# Reading the surface of CheD through a minibinder

A tryptophan sits on a strand at one edge of this binding site, beside a phenylalanine and an arginine. Beyond it lie loops rich in methionine, isoleucine and lysine. The target is the probable chemoreceptor glutamine deamidase CheD from Nitrososphaerota, and the binder is a three-helix miniprotein of 68 residues. Every structure and binding effect here was computed, not measured.

Target sequence: MFANNLVETTKEISVPMAGLEIVSGDSILRTFVGSCVAVCIYDKEKKIGGMAHIMLPKNNTGNSTKGTKQEGKFADEAIDVIIEKLKNISPSLKLQAKIAGGAKIFAHESETGTLNIGNKNIIEVRLILQEKKIPLISQSVGAKNGRWVTFHCDTQKVIVKENNGEKII

Starting binder: VDDFFDRLAEIDNEELREFYDEYEEEIAEIEEEVERRVKEGGGGNFEELFEEYMRRFFELYMRYRRSR

In silico complex, binder last:
């Protein structure tokens, strides 16, 4: 019987810069972030979720990225898109979030030390999640190095791997 | 104007990691210069400075790509 196609039961999907992907079940999302931020938003009970590889805090261009290959680019649009896509799967959602990234590739300044691309992305993501009443369950933000970020949809674990170590958040 | 962002979005994550590892110092220098311009107040708003950072980042990536 040839009813089954080439569908795998476990799939790891790569999320490129500015990208955004939705998964369910035992699928896995993976991306590499430097100063960018990986935002994972999911419904734990329904085992559905998404990841965006965010590069900028807000879209001030007047031209929406929604429906393009870059719909993960801006935090304000990307979070909306993940929520919209998850609502298309299930209209009743209980969302949670985990984030990772925003590496600080050295500020030389003696100021408060917050003027970098990564920190601005993290601040905006947290503000948007708060406004939408989506609890931020855990985060691995800042640091000096790029990180692999892996979201396991079925367990909601986020694995963050840096140069010499990894942790589950 | 957004064509380099389209090309950045197509970069393979393993290649991106290799690029970060090999060009770590050069990437840091670009970020430092952009942050200096923010401090000096001569670069306009953050979005303009970020676009300059990403353009220089993409140019560096193209150099890495050519060296392969």
């Amino acid at each position: 019987m040839f009813a089954n196609n080439l569908v795998e039961t476990t799939k790891e999907i790569s999320v490129p810069m500015a990208g955004l992907e939705i998964v369910s079940g035992d699928s896995i999302l993976r991306t590499f972030v430097g100063s960018c931020v990986a935002v994972c938003i999911y419904d734990k009970e329904k085992k559905i979720g998404g990841m965006a590889h965010i590069m900028l805090p807000k879209n001030n261009t007047g031209n929406s990225t929604k429906g393009t290959k870059q719909e993960g680019k801006f935090a304000d649009e990307a979070i909306d898109v993940i929520i919209e896509k998850l609502k298309n799967i299930s209209p009743s959602l209980k969302l949670q979030a985990k984030i990772a990234g925003g590496a600080k590739i050295f500020a030389h300044e003696s100021e408060t030390g917050t003027l970098n691309i990564g920190n601005k992305n993290i601040i905006e993501v947290r503000l948007i999640l708060q406004e939408k009443k989506i609890p931020l369950i855990s985060q691995s933000v800042g640091a000096k190095n790029g990180r692999w970020v892996t979201f396991h949809c079925d367990t909601q674990k986020v694995i963050v791997k840096e140069n010499n170590g990894e942790k589950i958040i | 104007v957004d064509d380099f962002f389209d090309r950045l979005a197509e970069i393979d994550n393993e290649e991106l990691r290799e690029f970060y590892d090999e060009y770590e110092e050069e990437i840091a220098e670009i970020e430092e210069e952009v942050e200096r311009r923010v401090k000096e107040g001569g670069g306009g708003n953050f979005e303009e400075l970020f676009e300059e950072y990403m353009r220089r980042f993409f140019e560096l990536y193209m150099r890495y790509r050519r060296s392969r």

Each mutant was built on the reference, the best design up to that point, and replaced it only if predicted to bind better. All mutations are in the binder.

## Around the target's Phe32 and Met17

The binder with Ile11→Pro/Tyr20→His/Lys39→Gln was predicted to underperform the reference. Tyr20 had rested against the target's Phe32, Gly34 and Ile105, a patch that a smaller, more polar histidine may cover poorly. The mutant could not be placed reliably, so that remained an inference.

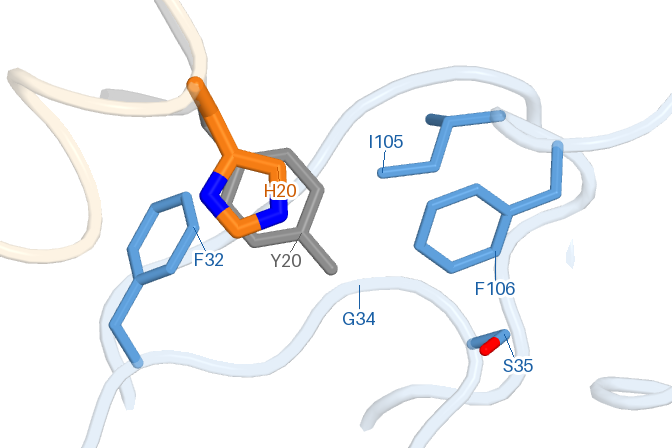
Tyr20→His near the target's Phe32, Gly34 and Ile105, with the old side chain gray, the new one orange and target residues blue. Dashes in these pictures mark polar contacts in a single prediction; the text follows the consensus of the predictions, so the two can differ.

Asp6→Trp/Glu10→Gln/Asn13→Met was set against the reference, and its computed binding was inferior, with no dependable placement. Asn13 had hydrogen-bonded to the target's Ser14 and the backbone of Val15 and Phe32, which methionine cannot mimic. Asp6's hydrogen bond to target Gln70 and Glu10's salt bridge to target Lys69 were also at stake.

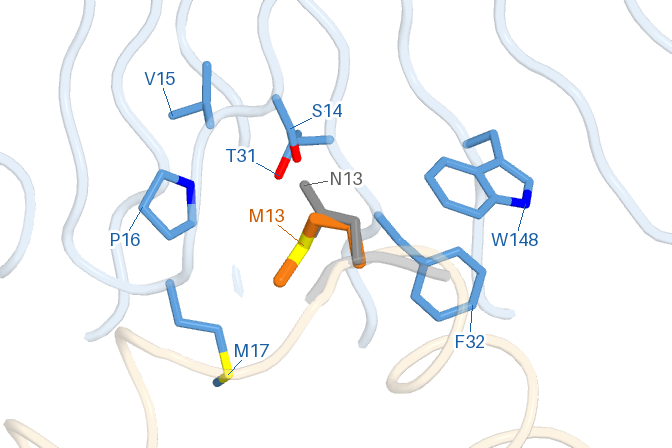
Asn13→Met beside the target's Ser14, Val15 and Phe32.

With Asp6→Ser/Asn13→Thr/Phe46→Glu, predicted engagement likely faded. The binding mode was uncertain, but threonine may be too short to replace Asn13's amide. Glutamate also put a charge where Phe46 had met the target's Pro57, Ile117 and Lys120.

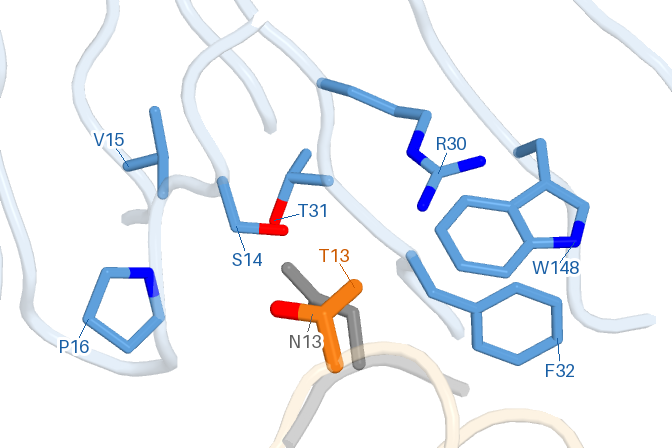
Asn13→Thr near the target's Val15, Thr31 and Phe32.

The binder with Leu8→Trp/Ala9→Val was predicted to match the reference, which stayed in place. Leu8 had leaned on the target's Met17, while Ala9 only grazed Pro16 and Met17. With no trustworthy model of the mutant complex, the tie said little about fit.

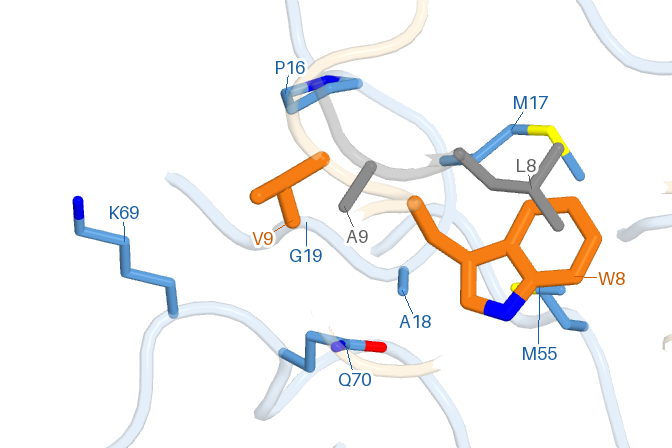
Leu8→Trp/Ala9→Val by the target's Pro16, Met17 and Met55.

Computed binding for Asp6→Gln/Ala9→Asp/Leu16→Phe was inferior. Leu16 had nestled against the target's Met17 and Phe32, where a rigid ring might crowd, and Asp9 brought charge near nonpolar side chains. Again the placement was too uncertain to tell.

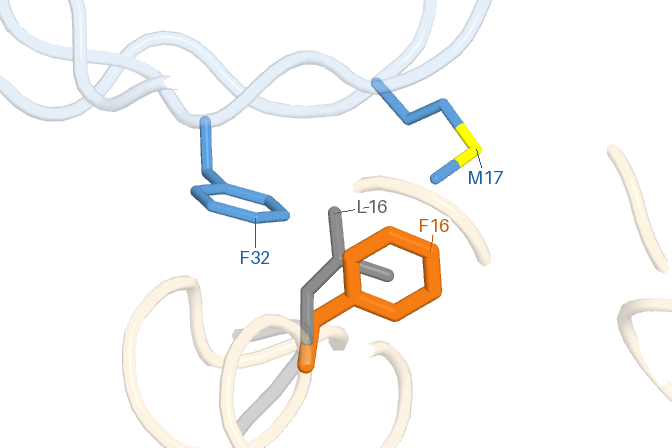
Leu16→Phe against the target's Met17 and Phe32.

With Ala9→Met/Asn13→Gln, predicted engagement intensified greatly, and this became the reference. Met9 reached the target's Pro16, Ala18, Lys69 and Gln70, plausibly filling space that alanine had left empty. Gln13 kept the hydrogen bond to the backbone of target Phe32, and traded those to Ser14 and Val15 for one to Thr31.

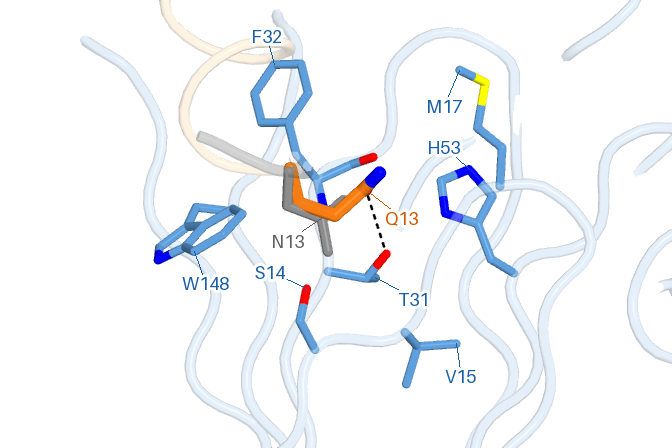
Asn13→Gln among the target's Ser14, Thr31, Phe32 and Trp148.

## From the target's Ile117 to Trp148

The binder with Glu35→Phe/Phe46→Leu/Phe50→Leu was predicted to underperform the reference. Phe35 touched the target's Leu115 and Asn116 but gave up Glu35's salt bridge to Lys104. Leu46 lost steady contact with the target, while Leu50 kept Leu56 and Ile117 but exchanged Met55 for Pro57.

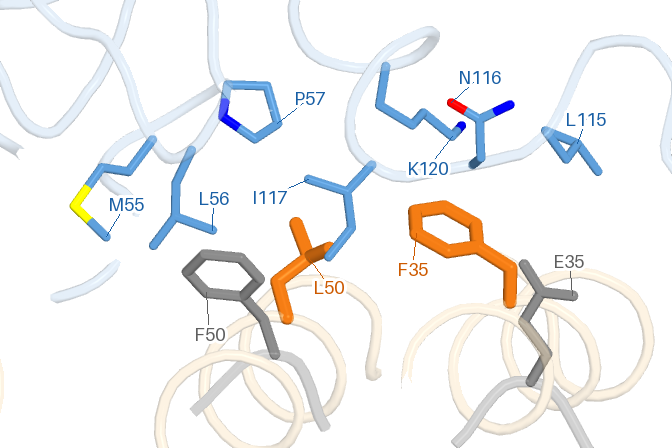
Glu35→Phe/Phe50→Leu near the target's Leu56, Leu115 and Ile117.

Modelled binding for Ile11→Tyr/Gln13→Phe/Ala28→Phe was far inferior, and no reliable complex emerged. Phenylalanine could not make Gln13's hydrogen bonds. Ala28 had already touched the target's Ile105 and Phe106, perhaps leaving no room for a ring.

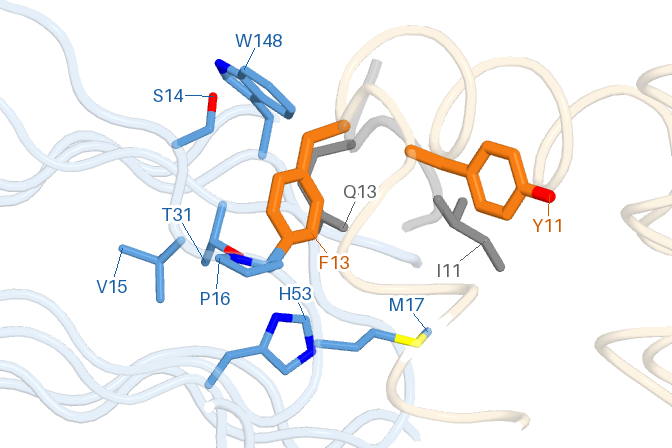
Ile11→Tyr/Gln13→Phe near the target's Met17, Thr31 and Trp148.

With Glu14→Asp/Val34→Phe/Gly41→Asn, predicted engagement strengthened, giving a new reference. Glu14 had by then only brushed the target's Trp148, whereas the shorter Asp14 formed a salt bridge with Arg30. Neither Phe34 nor Asn41 made steady contact, but Glu35 gained a hydrogen bond to the backbone of target Ile117. Either new interaction may have helped.

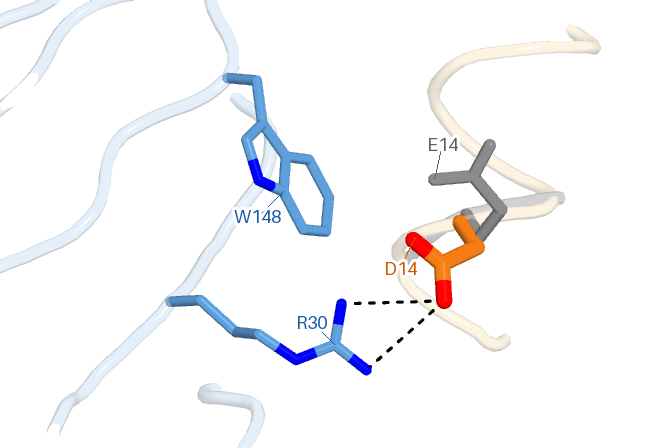
Glu14→Asp beside the target's Arg30 and Trp148.

## The loop around the target's Lys104 and the Met55 patch

The binder with Glu22→Asp/Glu32→Ala/Tyr53→Phe was predicted to underperform the reference. Ala32 removed a negative charge near the target's Glu111, which should have helped, and the other two positions had made little or no contact. Leu16 slipped off target Met17 and Glu35 lost its backbone hydrogen bond, but the mutated residues' own contacts did not explain the result.

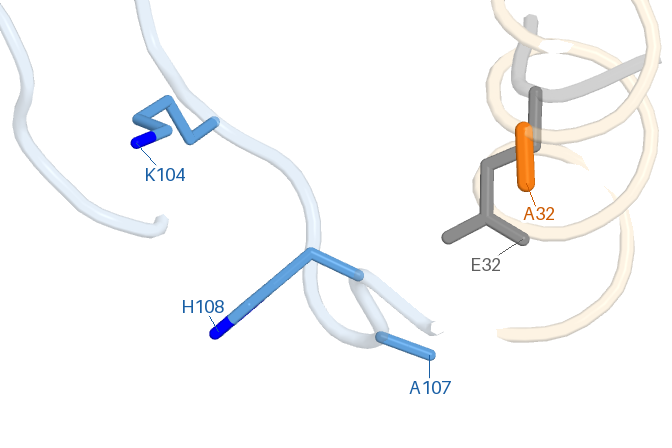
Glu32→Ala near the target's Lys104, Ala107 and His108.

Computed binding for Leu8→Phe/Phe46→Thr was far inferior. Phe8 made fuller contact with the target's Met17, but Thr46 only skimmed Leu56, which Phe46 had covered. The first helix also lost its hydrogen bonds to target Gln70, and Phe5 left Met55. Crowding at position 8 or lost hydrophobic surface at 46 could have been responsible.

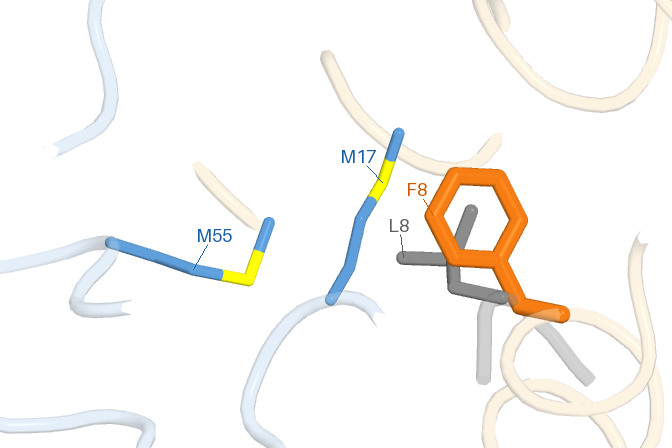
Leu8→Phe by the target's Met17 and Met55.

With Asp14→Gln/Glu35→Arg, predicted engagement faded sharply. The salt bridges to the target's Arg30 and Lys104 both vanished, as did Glu35's hydrogen bond to the Ile117 backbone. Gln14 and Arg35 made only glancing contacts, and a positive arginine probably sat poorly near the target's lysine.

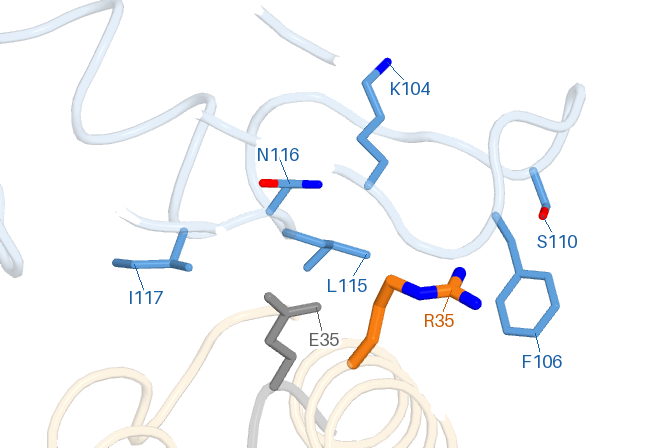
Glu35→Arg near the target's Lys104, Phe106 and Leu115.

## The first helix and the target's Gln70

The binder with Asp2→Glu/Ile30→Leu was predicted to match the reference and was not kept. Both swaps were conservative, and neither position touched the target steadily before or after.

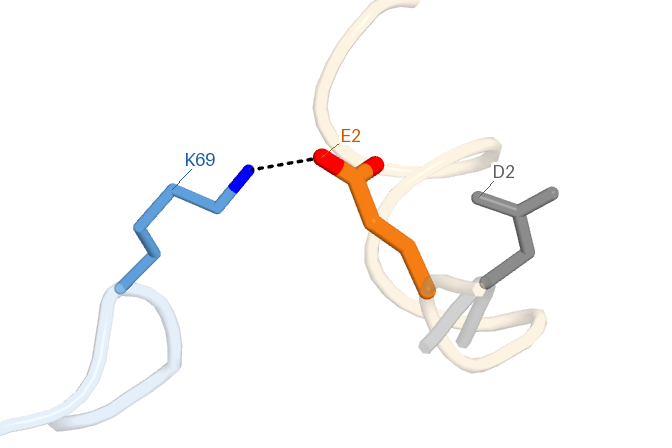
Asp2→Glu with the target's Lys69.

Modelled binding for Phe5→Trp/Arg17→Ala/Gly44→Arg was superior, and it became the reference. Trp5 kept Phe5's contacts with the target's Met55 and Lys73, and its larger ring also reached Gln70, a plausible source of the gain. Ala17 still touched target Phe32 and Trp148, as arginine had, while Arg44 made no steady contact.

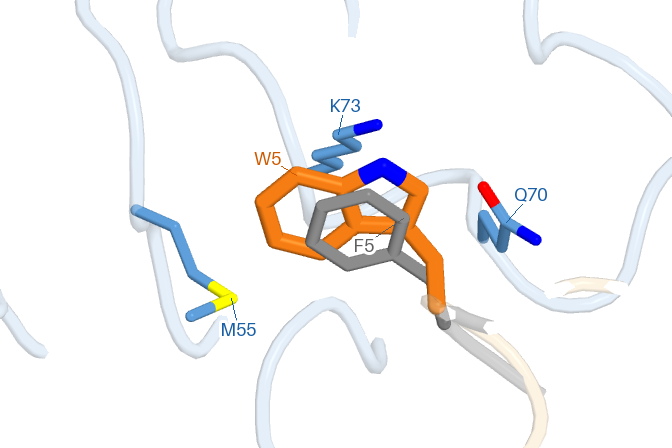
Phe5→Trp against the target's Met55, Gln70 and Lys73.

## The target's Thr31, Arg30 and Leu56

With Gln13→Asn/Val38→Leu, predicted engagement remained steady, and the reference stood. Asn13 recovered its original hydrogen bonds, and Leu38 reached the target's Leu115. Either amide seemed acceptable at position 13, hinting that Met9 had driven the earlier large gain, though it was never tested alone.

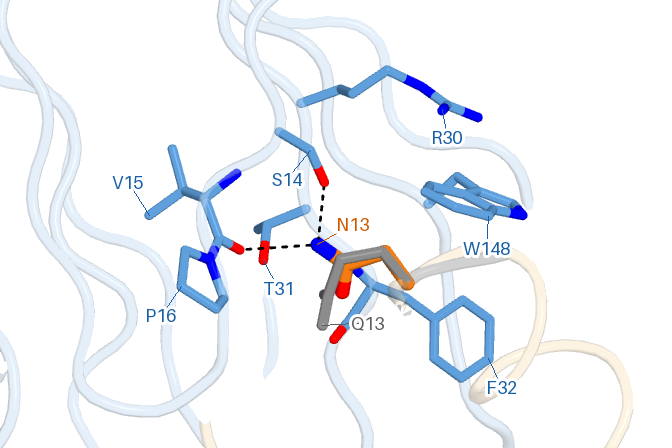
Gln13→Asn among the target's Ser14, Val15, Thr31 and Phe32.

The binder with Asp14→Trp/Ala17→Ser/Phe46→Leu was predicted to match the reference, which was retained. Trp14 replaced the salt bridge by lying against the target's Arg30 and Trp148, and Ser17 kept alanine's contacts. This time Leu46 met target Leu56, Pro57 and Ile117. Neither the Arg30 salt bridge nor a ring at 46 appeared indispensable.

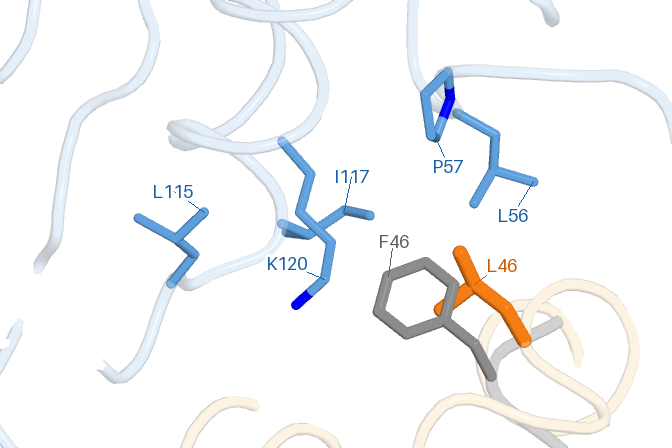
Phe46→Leu near the target's Leu56, Pro57 and Ile117.

## What CheD wants from a binder

The best design carried Phe5→Trp/Ala9→Met/Asn13→Gln/Glu14→Asp/Arg17→Ala/Val34→Phe/Gly41→Asn/Gly44→Arg. It was predicted to bind far better than the start, with a confidently modelled interface.

Final binder: VDDFWDRLMEIDQDELAEFYDEYEEEIAEIEEEFERRVKENGGRNFEELFEEYMRRFFELYMRYRRSR

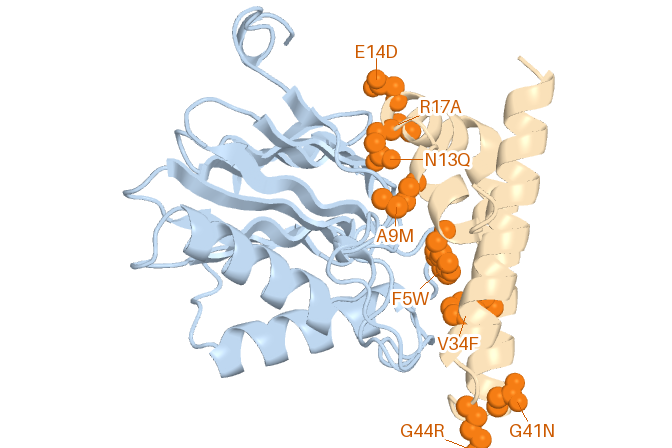
The final complex, with the target pale blue, the binder pale orange and side chains that differ from the start as orange spheres.

Mutations always came in groups, so each preference is an inference. On the binder's first helix, the predictions favor a large aromatic at 5 against the target's Met55, Gln70 and Lys73, and methionine at 9 reaching toward Pro16 and Ala18.

On the second helix, they favor an amide at 13 that hydrogen-bonds to the backbone of target Phe32, with Leu16 and Tyr20 covering the nearby hydrophobic surface. Position 14 suits aspartate or tryptophan against the target's Arg30 and Trp148, position 17 can be small, and 35 suits glutamate facing target Lys104. On the third helix, they favor sizeable hydrophobic side chains at 46 and 50 over the target's Leu56 and Ile117.

The predictions argue against losing the amide at 13, putting a polar or charged residue at 46, or trading away the negative charge at 35.